# Designing a minibinder against Haloplanus dUTPase

A methionine, presented on a helix of the target, lies within reach of both helices of the starting binder. The target is deoxyuridine 5'-triphosphate nucleotidohydrolase (dUTPase) from Haloplanus, and the binder has 66 residues. All structures and outcomes here are computed, with nothing measured in a lab.

Target sequence: MFRAGSFVADHVTPVAPEQIQPNGVDLTVDAIFETRERGRIGRDGKRIGDRAALAPDADADAYVLPAGGYVAEYGETIRIPEGHVGFVYPRSSLMRNGCMLHTAVWDAGYEGRGEGLLVVHHDVEIEPGARIAQLVFAEAAHDGTYDGSYQGERIDG

Starting binder: GEEEYEAILELREQFIAESLQQLEAQIEFLEDKGYSPETIEMFVEFFMAHFEEMLEVFEEMLEEAQ

Folding the sequences together gives this model.
Amino acid sequence: MFRAGSFVADHVTPVAPEQIQPNGVDLTVDAIFETRERGRIGRDGKRIGDRAALAPDADADAYVLPAGGYVAEYGETIRIPEGHVGFVYPRSSLMRNGCMLHTAVWDAGYEGRGEGLLVVHHDVEIEPGARIAQLVFAEAAHDGTYDGSYQGERIDG
Amino acid sequence: GEEEYEAILELREQFIAESLQQLEAQIEFLEDKGYSPETIEMFVEFFMAHFEEMLEVFEEMLEEAQ
């Protein structure tokens, strides 16, 4: 079943007390990227278009984002422990301001700086370090055999 | 106001469409990874709880916009 936020926090670095919720850990935004070059999705391979990190607007002291698609990189390194799967969902403040952050699913053994597709439907300001998502862990119901030949690197949010 | 109210309705429609698309894609991901039907059902329950919570937030926003 879902784990307590304190358990989740043991697998998130860094983590501040205000990020720890009863059933999860809030994730902060560290960087926002936009795509600068066309990518390609082929039958047998893919090329990811180059992306550029946005700079916060100095006067707003925040990212000023017109409508469009972006990638939000979380400020935390996340490690999914054995026997669990991780889920990420957006905090309601994004939706109240016309944004969607795509949910993510991460397999046991994932370790990295998480990212999410941020879709902005109406222009918004987002401060660096703002809490925009929550990570929860669920005990993975029996999935048969975990085979190291099949990795979770193709998570699609 | 009427303009605010309409904008919130439009956002809600967009949220519903995108959420259903995400749900379908993530179920497919879990199936492709070989997760059990029980684990997939647990994910769907989690997703639906969040989805329903957000619909309630939209109702709040609509009430405030009147």
């Amino acid at each position: 079943m879902f784990r307590a936020g304190s358990f989740v926090a043991d697998h998130v670095t860094p983590v501040a007390p205000e990020q720890i919720q009863p059933n999860g850990v809030d994730l902060t935004v560290d960087a926002i990227f936009e795509t600068r070059e066309r990518g390609r999705i082929g039958r047998d391979g893919k090329r990811i278009g180059d992306r550029a990190a946005l700079a916060p607007d100095a006067d707003a002291d925040a990212y000023v984002l017109p409508a469009g698609g972006y990638v939000a990189e979380y400020g935390e390194t996340i490690r999914i422990p054995e026997g669990h799967v991780g889920f990420v969902y957006p905090r309601s403040s994004l939706m109240r301001n016309g944004c969607m952050l795509h949910t993510a699913v991460w397999d046991a053994g994932y370790e990295g700086r998480g990212e999410g597709l941020l879709v902005v439907h109406h222009d918004v300001e987002i401060e660096p370090g703002a809490r925009i998502a929550q990570l929860v862990f669920a005990e993975a119901a029996h999935d048969g055999t975990y085979d190291g030949s099949y990795q979770g690197e193709r998570i699609d949010g | 106001g009427e303009e605010e109210y309409e904008a919130i309705l439009e956002l809600r429609e967009q949220f519903i469409a995108e959420s259903l698309q995400q749900l379908e894609a993530q179920i497919e991901f879990l199936e492709d990874k070989g997760y059990s039907p029980e684990t997939i059902e647990m994910f769907v329950e989690f997703f639906m709880a969040h989805f329903e919570e957000m619909l309630e937030v939209f109702e709040e926003m609509l009430e405030e916009a009147q």

That methionine is the target's Met95. Its neighbor Arg96 shares the helix, and nearby strands and loops make up the rest of the site. Each mutant is built on the running best, initially the starting binder, and ranked against it. Swaps are always in the binder. Residues numbered above 66, along with Met1 and Phe2, belong to the target.

## The binder's two helices

What happens when Leu11 goes to Phe in the first helix and Phe43 to Met in the second?

Result: The mutant ranks higher and becomes the running best. Leu11 touches the target's Gly98 and His121, whereas the larger Phe also reaches Met95, Cys99 and Met100. Position 43 stays against Phe87, and the binder's Glu18 gains a hydrogen bond to His102. Fuller coverage of the methionine patch is a plausible cause, though neither swap is tested alone.

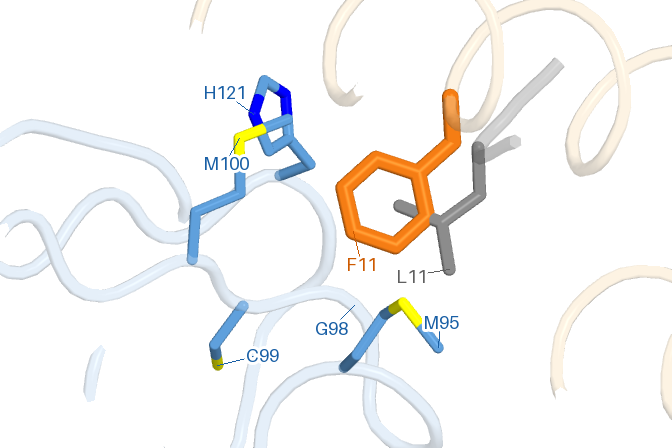
Leu11 to Phe, with the old side chain gray, the new one orange, and the target's Met95, Gly98, Cys99, Met100 and His121 blue. Throughout, dashed lines are the polar contacts of just the one model drawn; only those that persist from model to model count as bonds in the text.

How does the design fare with Phe11 to Ala and Lys33 to Arg, both in the first helix?

Result: It ranks far lower, and the binder can no longer be placed reliably on the target. Ala is too small to cover the patch under Phe11, while Arg keeps the charge that lets Lys33 form a salt bridge with Asp107. That makes the lost ring the likelier cause, but the swaps are not separated.

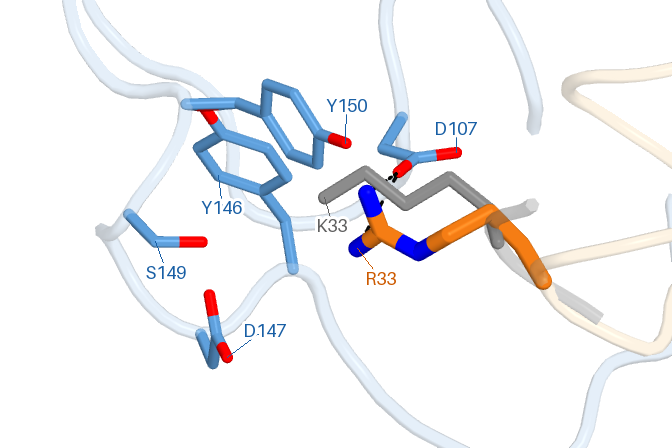
Lys33 to Arg, with the target's Asp107, Tyr146, Asp147, Ser149 and Tyr150.

What about Phe15 to Tyr and Leu30 to Met in the first helix, together with Pro37 to Glu and Phe46 to His in the second?

Result: This combination ranks higher, and all four swaps carry forward. Tyr15 stays on Met95 and Met100, Met30 reaches Phe87 as well as Val105, and position 37 has no lasting contact either way. His46 keeps the packing against Phe2, Tyr89 and Val136 and adds a hydrogen bond to Tyr89.

Elsewhere, the binder's Gly34 and Ser36 gain backbone hydrogen bonds with Asp143 and Ala141, and Phe29 meets Asp107. A Gln22 hydrogen bond to Thr103 and Met42's contact with Ala138 are lost. No single swap can take the credit.

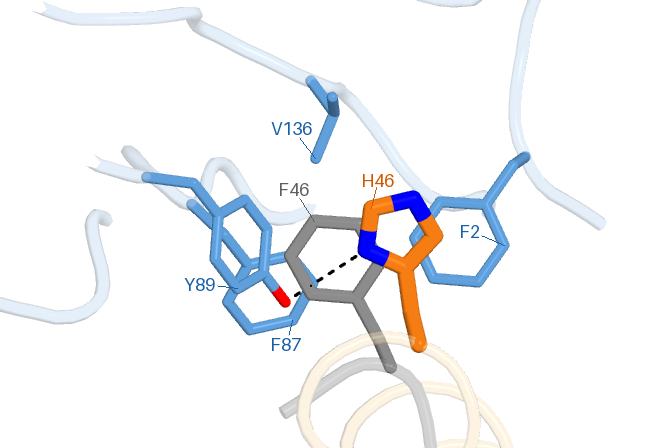
Phe46 to His, with the target's Phe2, Phe87, Tyr89 and Val136.

## Around the target's Asp107

What does Tyr35 to Arg do in the loop between the binder's helices?

Result: The mutant ranks far lower. Tyr35 rests against Val85, Ala140 and His142 and hydrogen-bonds to Asp107. Arg makes a salt bridge with Asp107 but keeps only Val85 of the other partners. The backbone bonds from Gly34 and Ser36 also go, as does Phe29's contact with Asp107. The ring probably seats the whole loop, a job that a flexible charged chain does poorly.

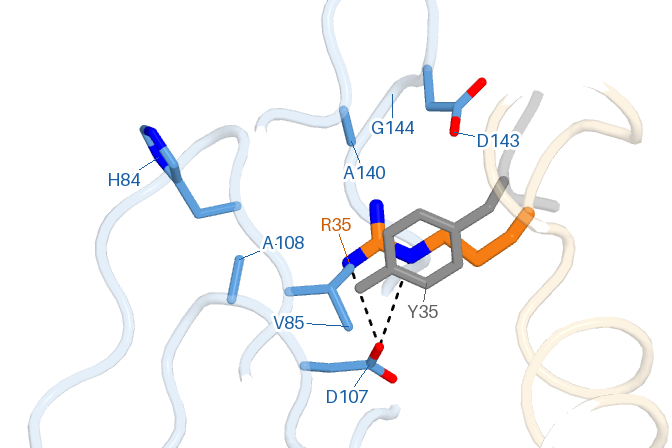
Tyr35 to Arg, with target residues including Val85, Asp107, Ala140 and Asp143.

Where does Lys33 to Leu, at the end of the first helix, leave the design?

Result: It ranks lower. Leu still touches Asp107 but cannot form the salt bridge. The binder's Gln22 and Gln26 gain hydrogen bonds to Thr103, while Glu18 loses its bond to His102 and Phe29 leaves Asp107. The carboxylate appears to prefer a positive neighbor here to a hydrocarbon.

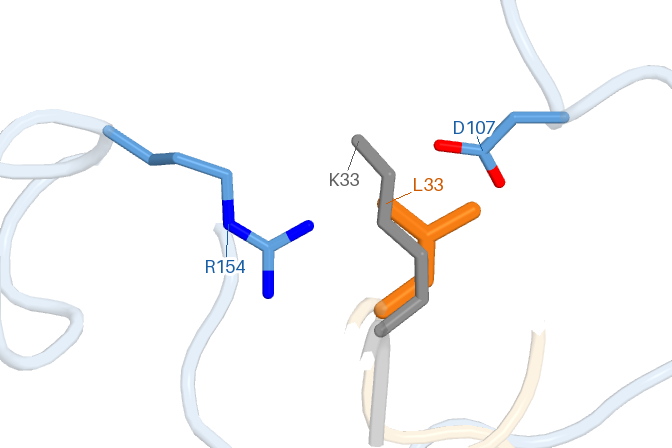
Lys33 to Leu, with the target's Asp107 and Arg154.

## The target's Met95–Arg96 helix and Ala141 loop

What follows from Glu60 to Val, late in the second helix?

Result: The swap ranks lower. Glu60 forms a salt bridge with the target's Arg96, which the short, uncharged Val only grazes. The missing charge pair is the simplest explanation.

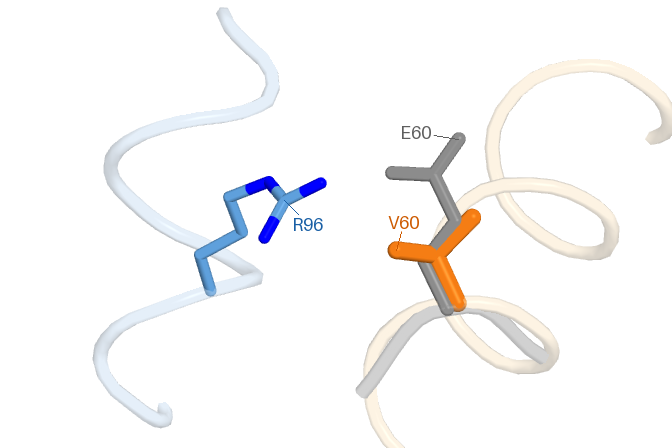
Glu60 to Val, with the target's Arg96.

How does Phe58 to His, in the same helix, compare with the running best?

Result: It ranks lower, even though Gln22 and Gln26 gain hydrogen bonds to Thr103. Both rings touch Met95, so the change of partners does not explain the drop. The smaller, more polar His is probably a poorer match for methionine's greasy side chain.

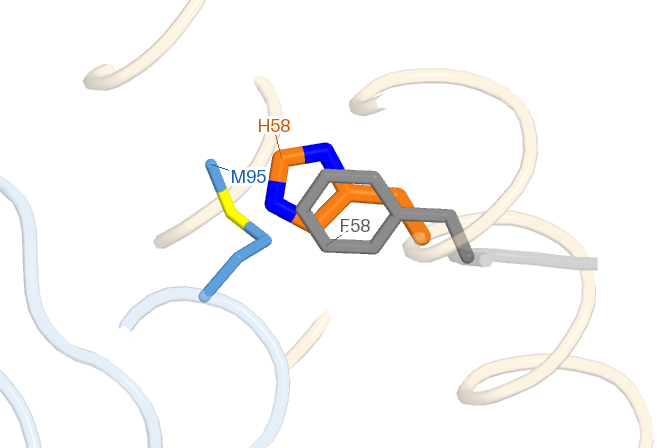
Phe58 to His, with the target's Met95.

What is the effect of Glu60 to Arg?

Result: This mutant ranks lower. The salt bridge gives way to a positive charge close to Arg96, and the binder's Phe47 loses touch with Tyr89. Since neutral Val also falls behind, the shared cause seems to be loss of the acid, with no clear extra cost from repulsion.

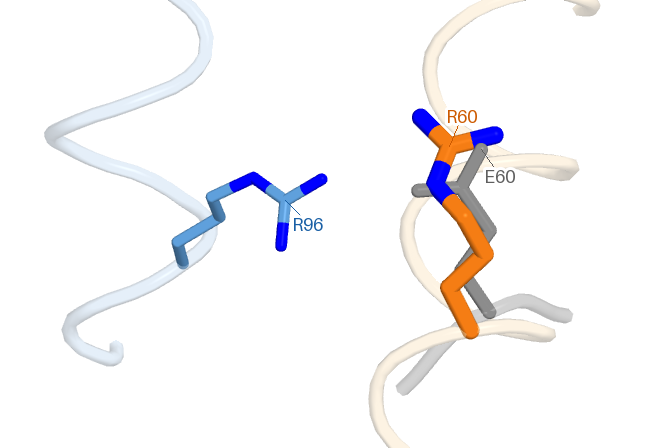
Glu60 to Arg, with the target's Arg96.

What comes of pairing Ser36 to Ile in the loop with Val57 to Tyr in the second helix?

Result: The pair ranks far lower, and the prediction settles on no dependable binding position. In the running best, Ser36 hydrogen-bonds to the backbone of Ala141, and Val57 lies against Met95 and Arg96. Ile lacks serine's hydroxyl, and both replacements add bulk. Either or both could be responsible.

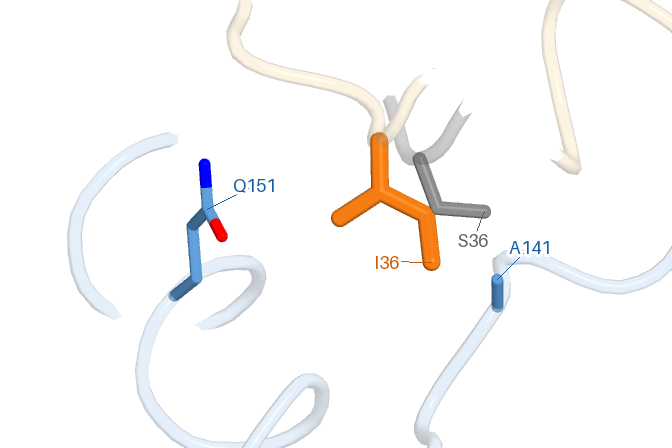
Ser36 to Ile, with the target's Ala141 and Gln151.

## The target's His121, Met95 and Asp107

How does the ranking respond to Gln14 to Glu in the first helix?

Result: It stays about level, so Gln14 remains. Either side chain hydrogen-bonds to His121, and the binder's Gln22 gains a bond to Thr103 in the mutant. Amide and acid have similar shapes and can both accept a hydrogen bond, which may explain the tolerance.

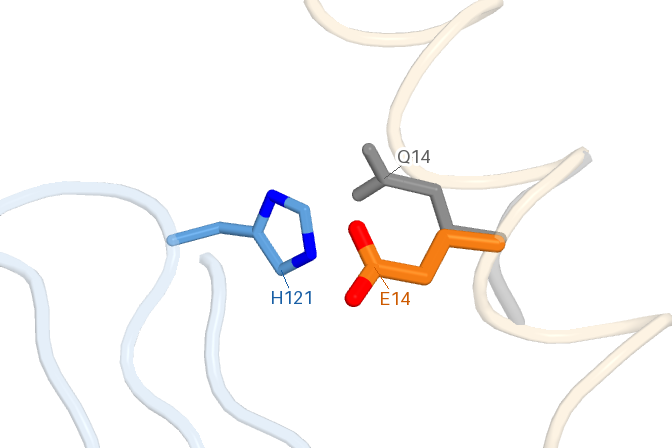
Gln14 to Glu, with the target's His121.

What happens with Phe58 to Asp?

Result: The design ranks far lower. Asp still touches Met95, but the binder's Phe11 loses Cys99, and Ser36 loses one of its hydrogen bonds to Ala141. Taken with the His mutant, this suggests that position 58 needs a large nonpolar surface, and that a small charged group suits it even less than a polar ring.

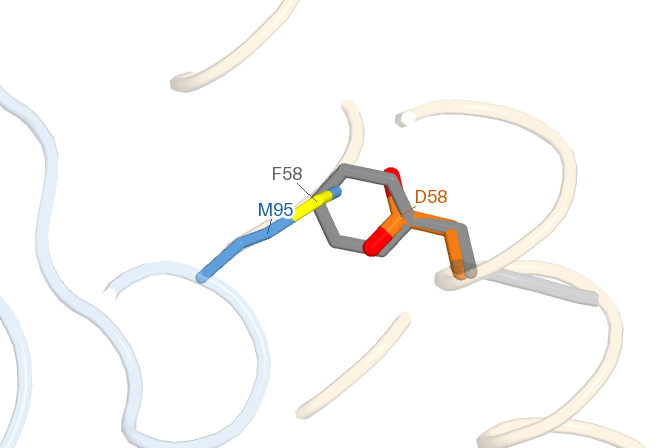
Phe58 to Asp, with the target's Met95.

How does Phe29 to Tyr, in the first helix, fare?

Result: It ranks higher and joins the running best. The ring stays against Val105 and Asp107, and the added hydroxyl hydrogen-bonds to Asp107. The binder's Lys33 stops packing against that aspartate but keeps its salt bridge. The gain probably comes from satisfying the carboxylate without giving up the ring.

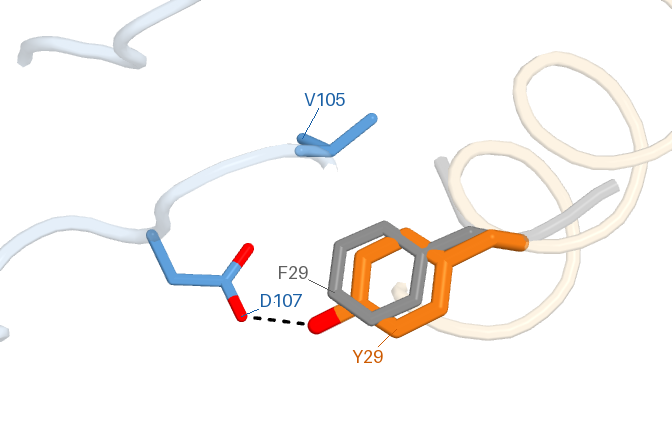
Phe29 to Tyr, with the target's Val105 and Asp107.

## The second helix and the binder's outer surface

What does Val57 to Glu do?

Result: The mutant ranks higher, and Glu57 is kept. Val touches the target's Met95 and Arg96. Glu retains Met95, reaches Ser92 and forms a salt bridge with Arg96, and the binder's Glu64 now pairs with that arginine too. Glutamate seems to suit this boundary because its carbon stem can lie on the methionine while its tip meets the charge.

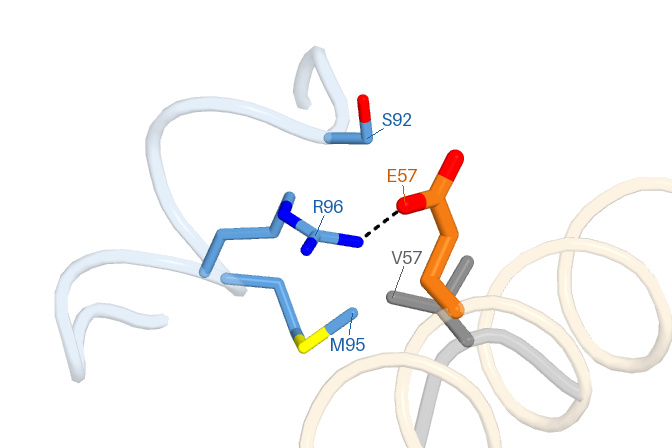
Val57 to Glu, with the target's Ser92, Met95 and Arg96.

What about Ala17 to Lys with Gln21 to Ala, midway along the first helix?

Result: The ranking is essentially unchanged, and neither swap is kept. These positions make no persistent target contact before or after, and all the side chains involved suit a helix, so there is probably little to gain or disturb.

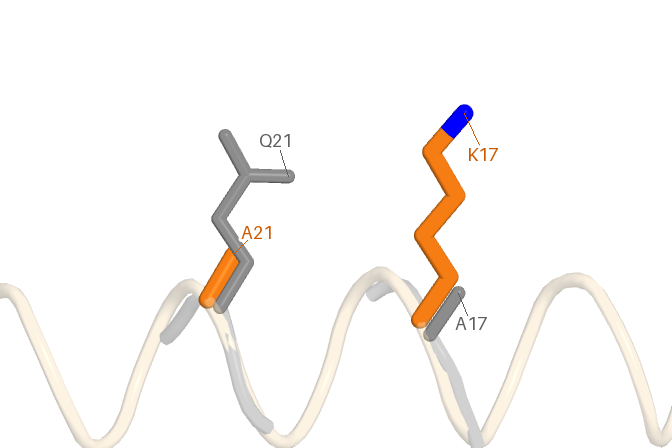
Ala17 to Lys and Gln21 to Ala, with no target residue near enough to draw.

Where does Glu52 to Gln, in the second helix, rank?

Result: It ranks about even with the running best, which keeps Glu52. Neither residue engages the target consistently, so this charge appears to matter little to the interface.

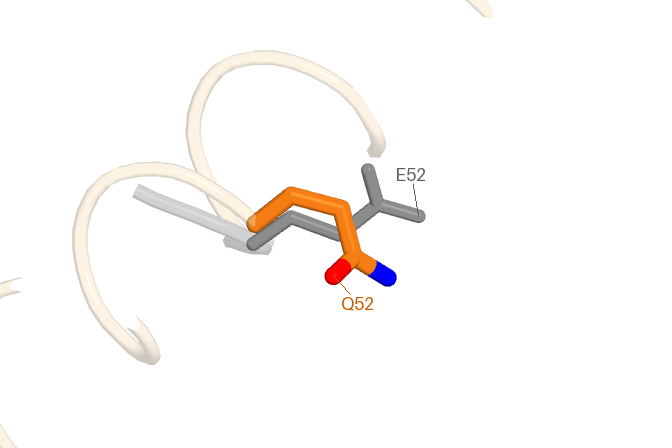
Glu52 to Gln, with no target residue close enough to show.

What follows from Phe47 to Met and Glu57 to Met, both in the second helix?

Result: The mutant ranks far lower. Met47 still touches Tyr89, though without an aromatic ring. Met57 lies against Met95 and Arg96 but gives up Ser92 and the salt bridge. Along the helix, His46 loses Val136, His50 its hydrogen bond to the Pro90 backbone, and Met54 its contact with Ser92. The helix may sit less snugly, but the blame cannot be divided between the swaps.

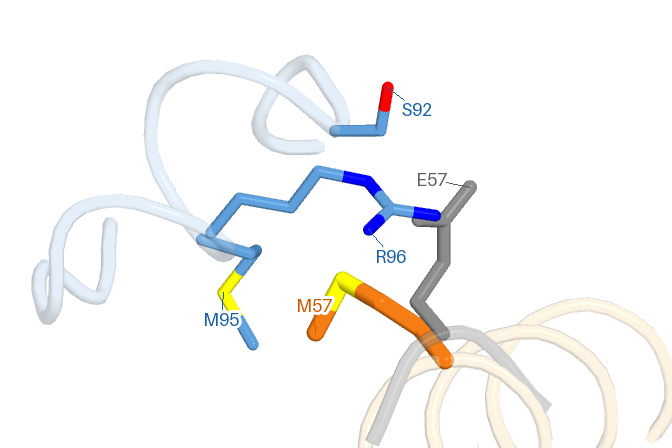
Glu57 to Met, with the target's Ser92, Met95 and Arg96.

## What this target wants from a binder

The best design overall is the one made by Val57 to Glu, and it ranks far higher than the start, with a confidently predicted interface. It carries the new residues Phe11, Tyr15, Tyr29, Met30, Glu37, Met43, His46 and Glu57.

Final binder: GEEEYEAILEFREQYIAESLQQLEAQIEYMEDKGYSEETIEMMVEHFMAHFEEMLEEFEEMLEEAQ

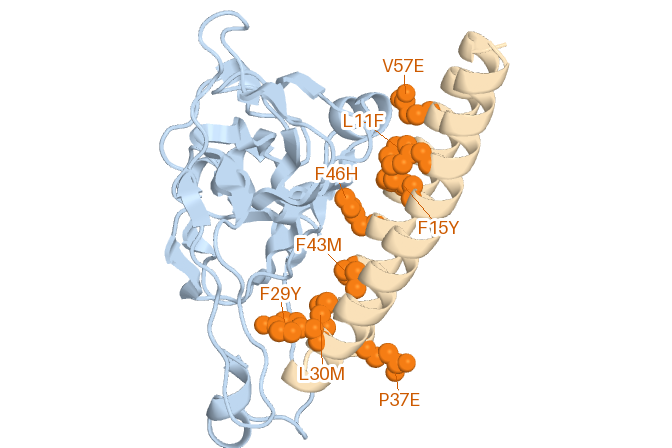
The whole final complex, with the target pale blue, the binder pale orange, and side chains that differ from the start as orange spheres.

The predictions favor large nonpolar or aromatic side chains around the target's Met95 and Met100. The evidence is clearest for the binder's Phe58, while Phe11 and Tyr15 arrive alongside other swaps. Met30, Met43, His46 and Phe47 cover the strand bearing Phe87 and Tyr89, though their separate contributions are untested.

At the charged spots, the predictions favor glutamates at binder positions 57 and 60 facing Arg96, and Tyr29, Lys33 and Tyr35 around Asp107. The tyrosines supply both a packing surface and a hydrogen bond, and Tyr35 appears to support the backbone pairing of the binder's loop with Ala141 and Asp143. Position 14 accepts Gln or Glu, and positions 17, 21 and 52 tolerate the swaps tried.

The predictions argue against polar or charged replacements for Phe58, removing the charge at 33 or 60, and trading the ring of Tyr35 for a salt bridge. Shrinking Phe11, adding bulk at 36 and 57, and placing Met at 47 and 57 also look risky, although that evidence comes only from paired swaps.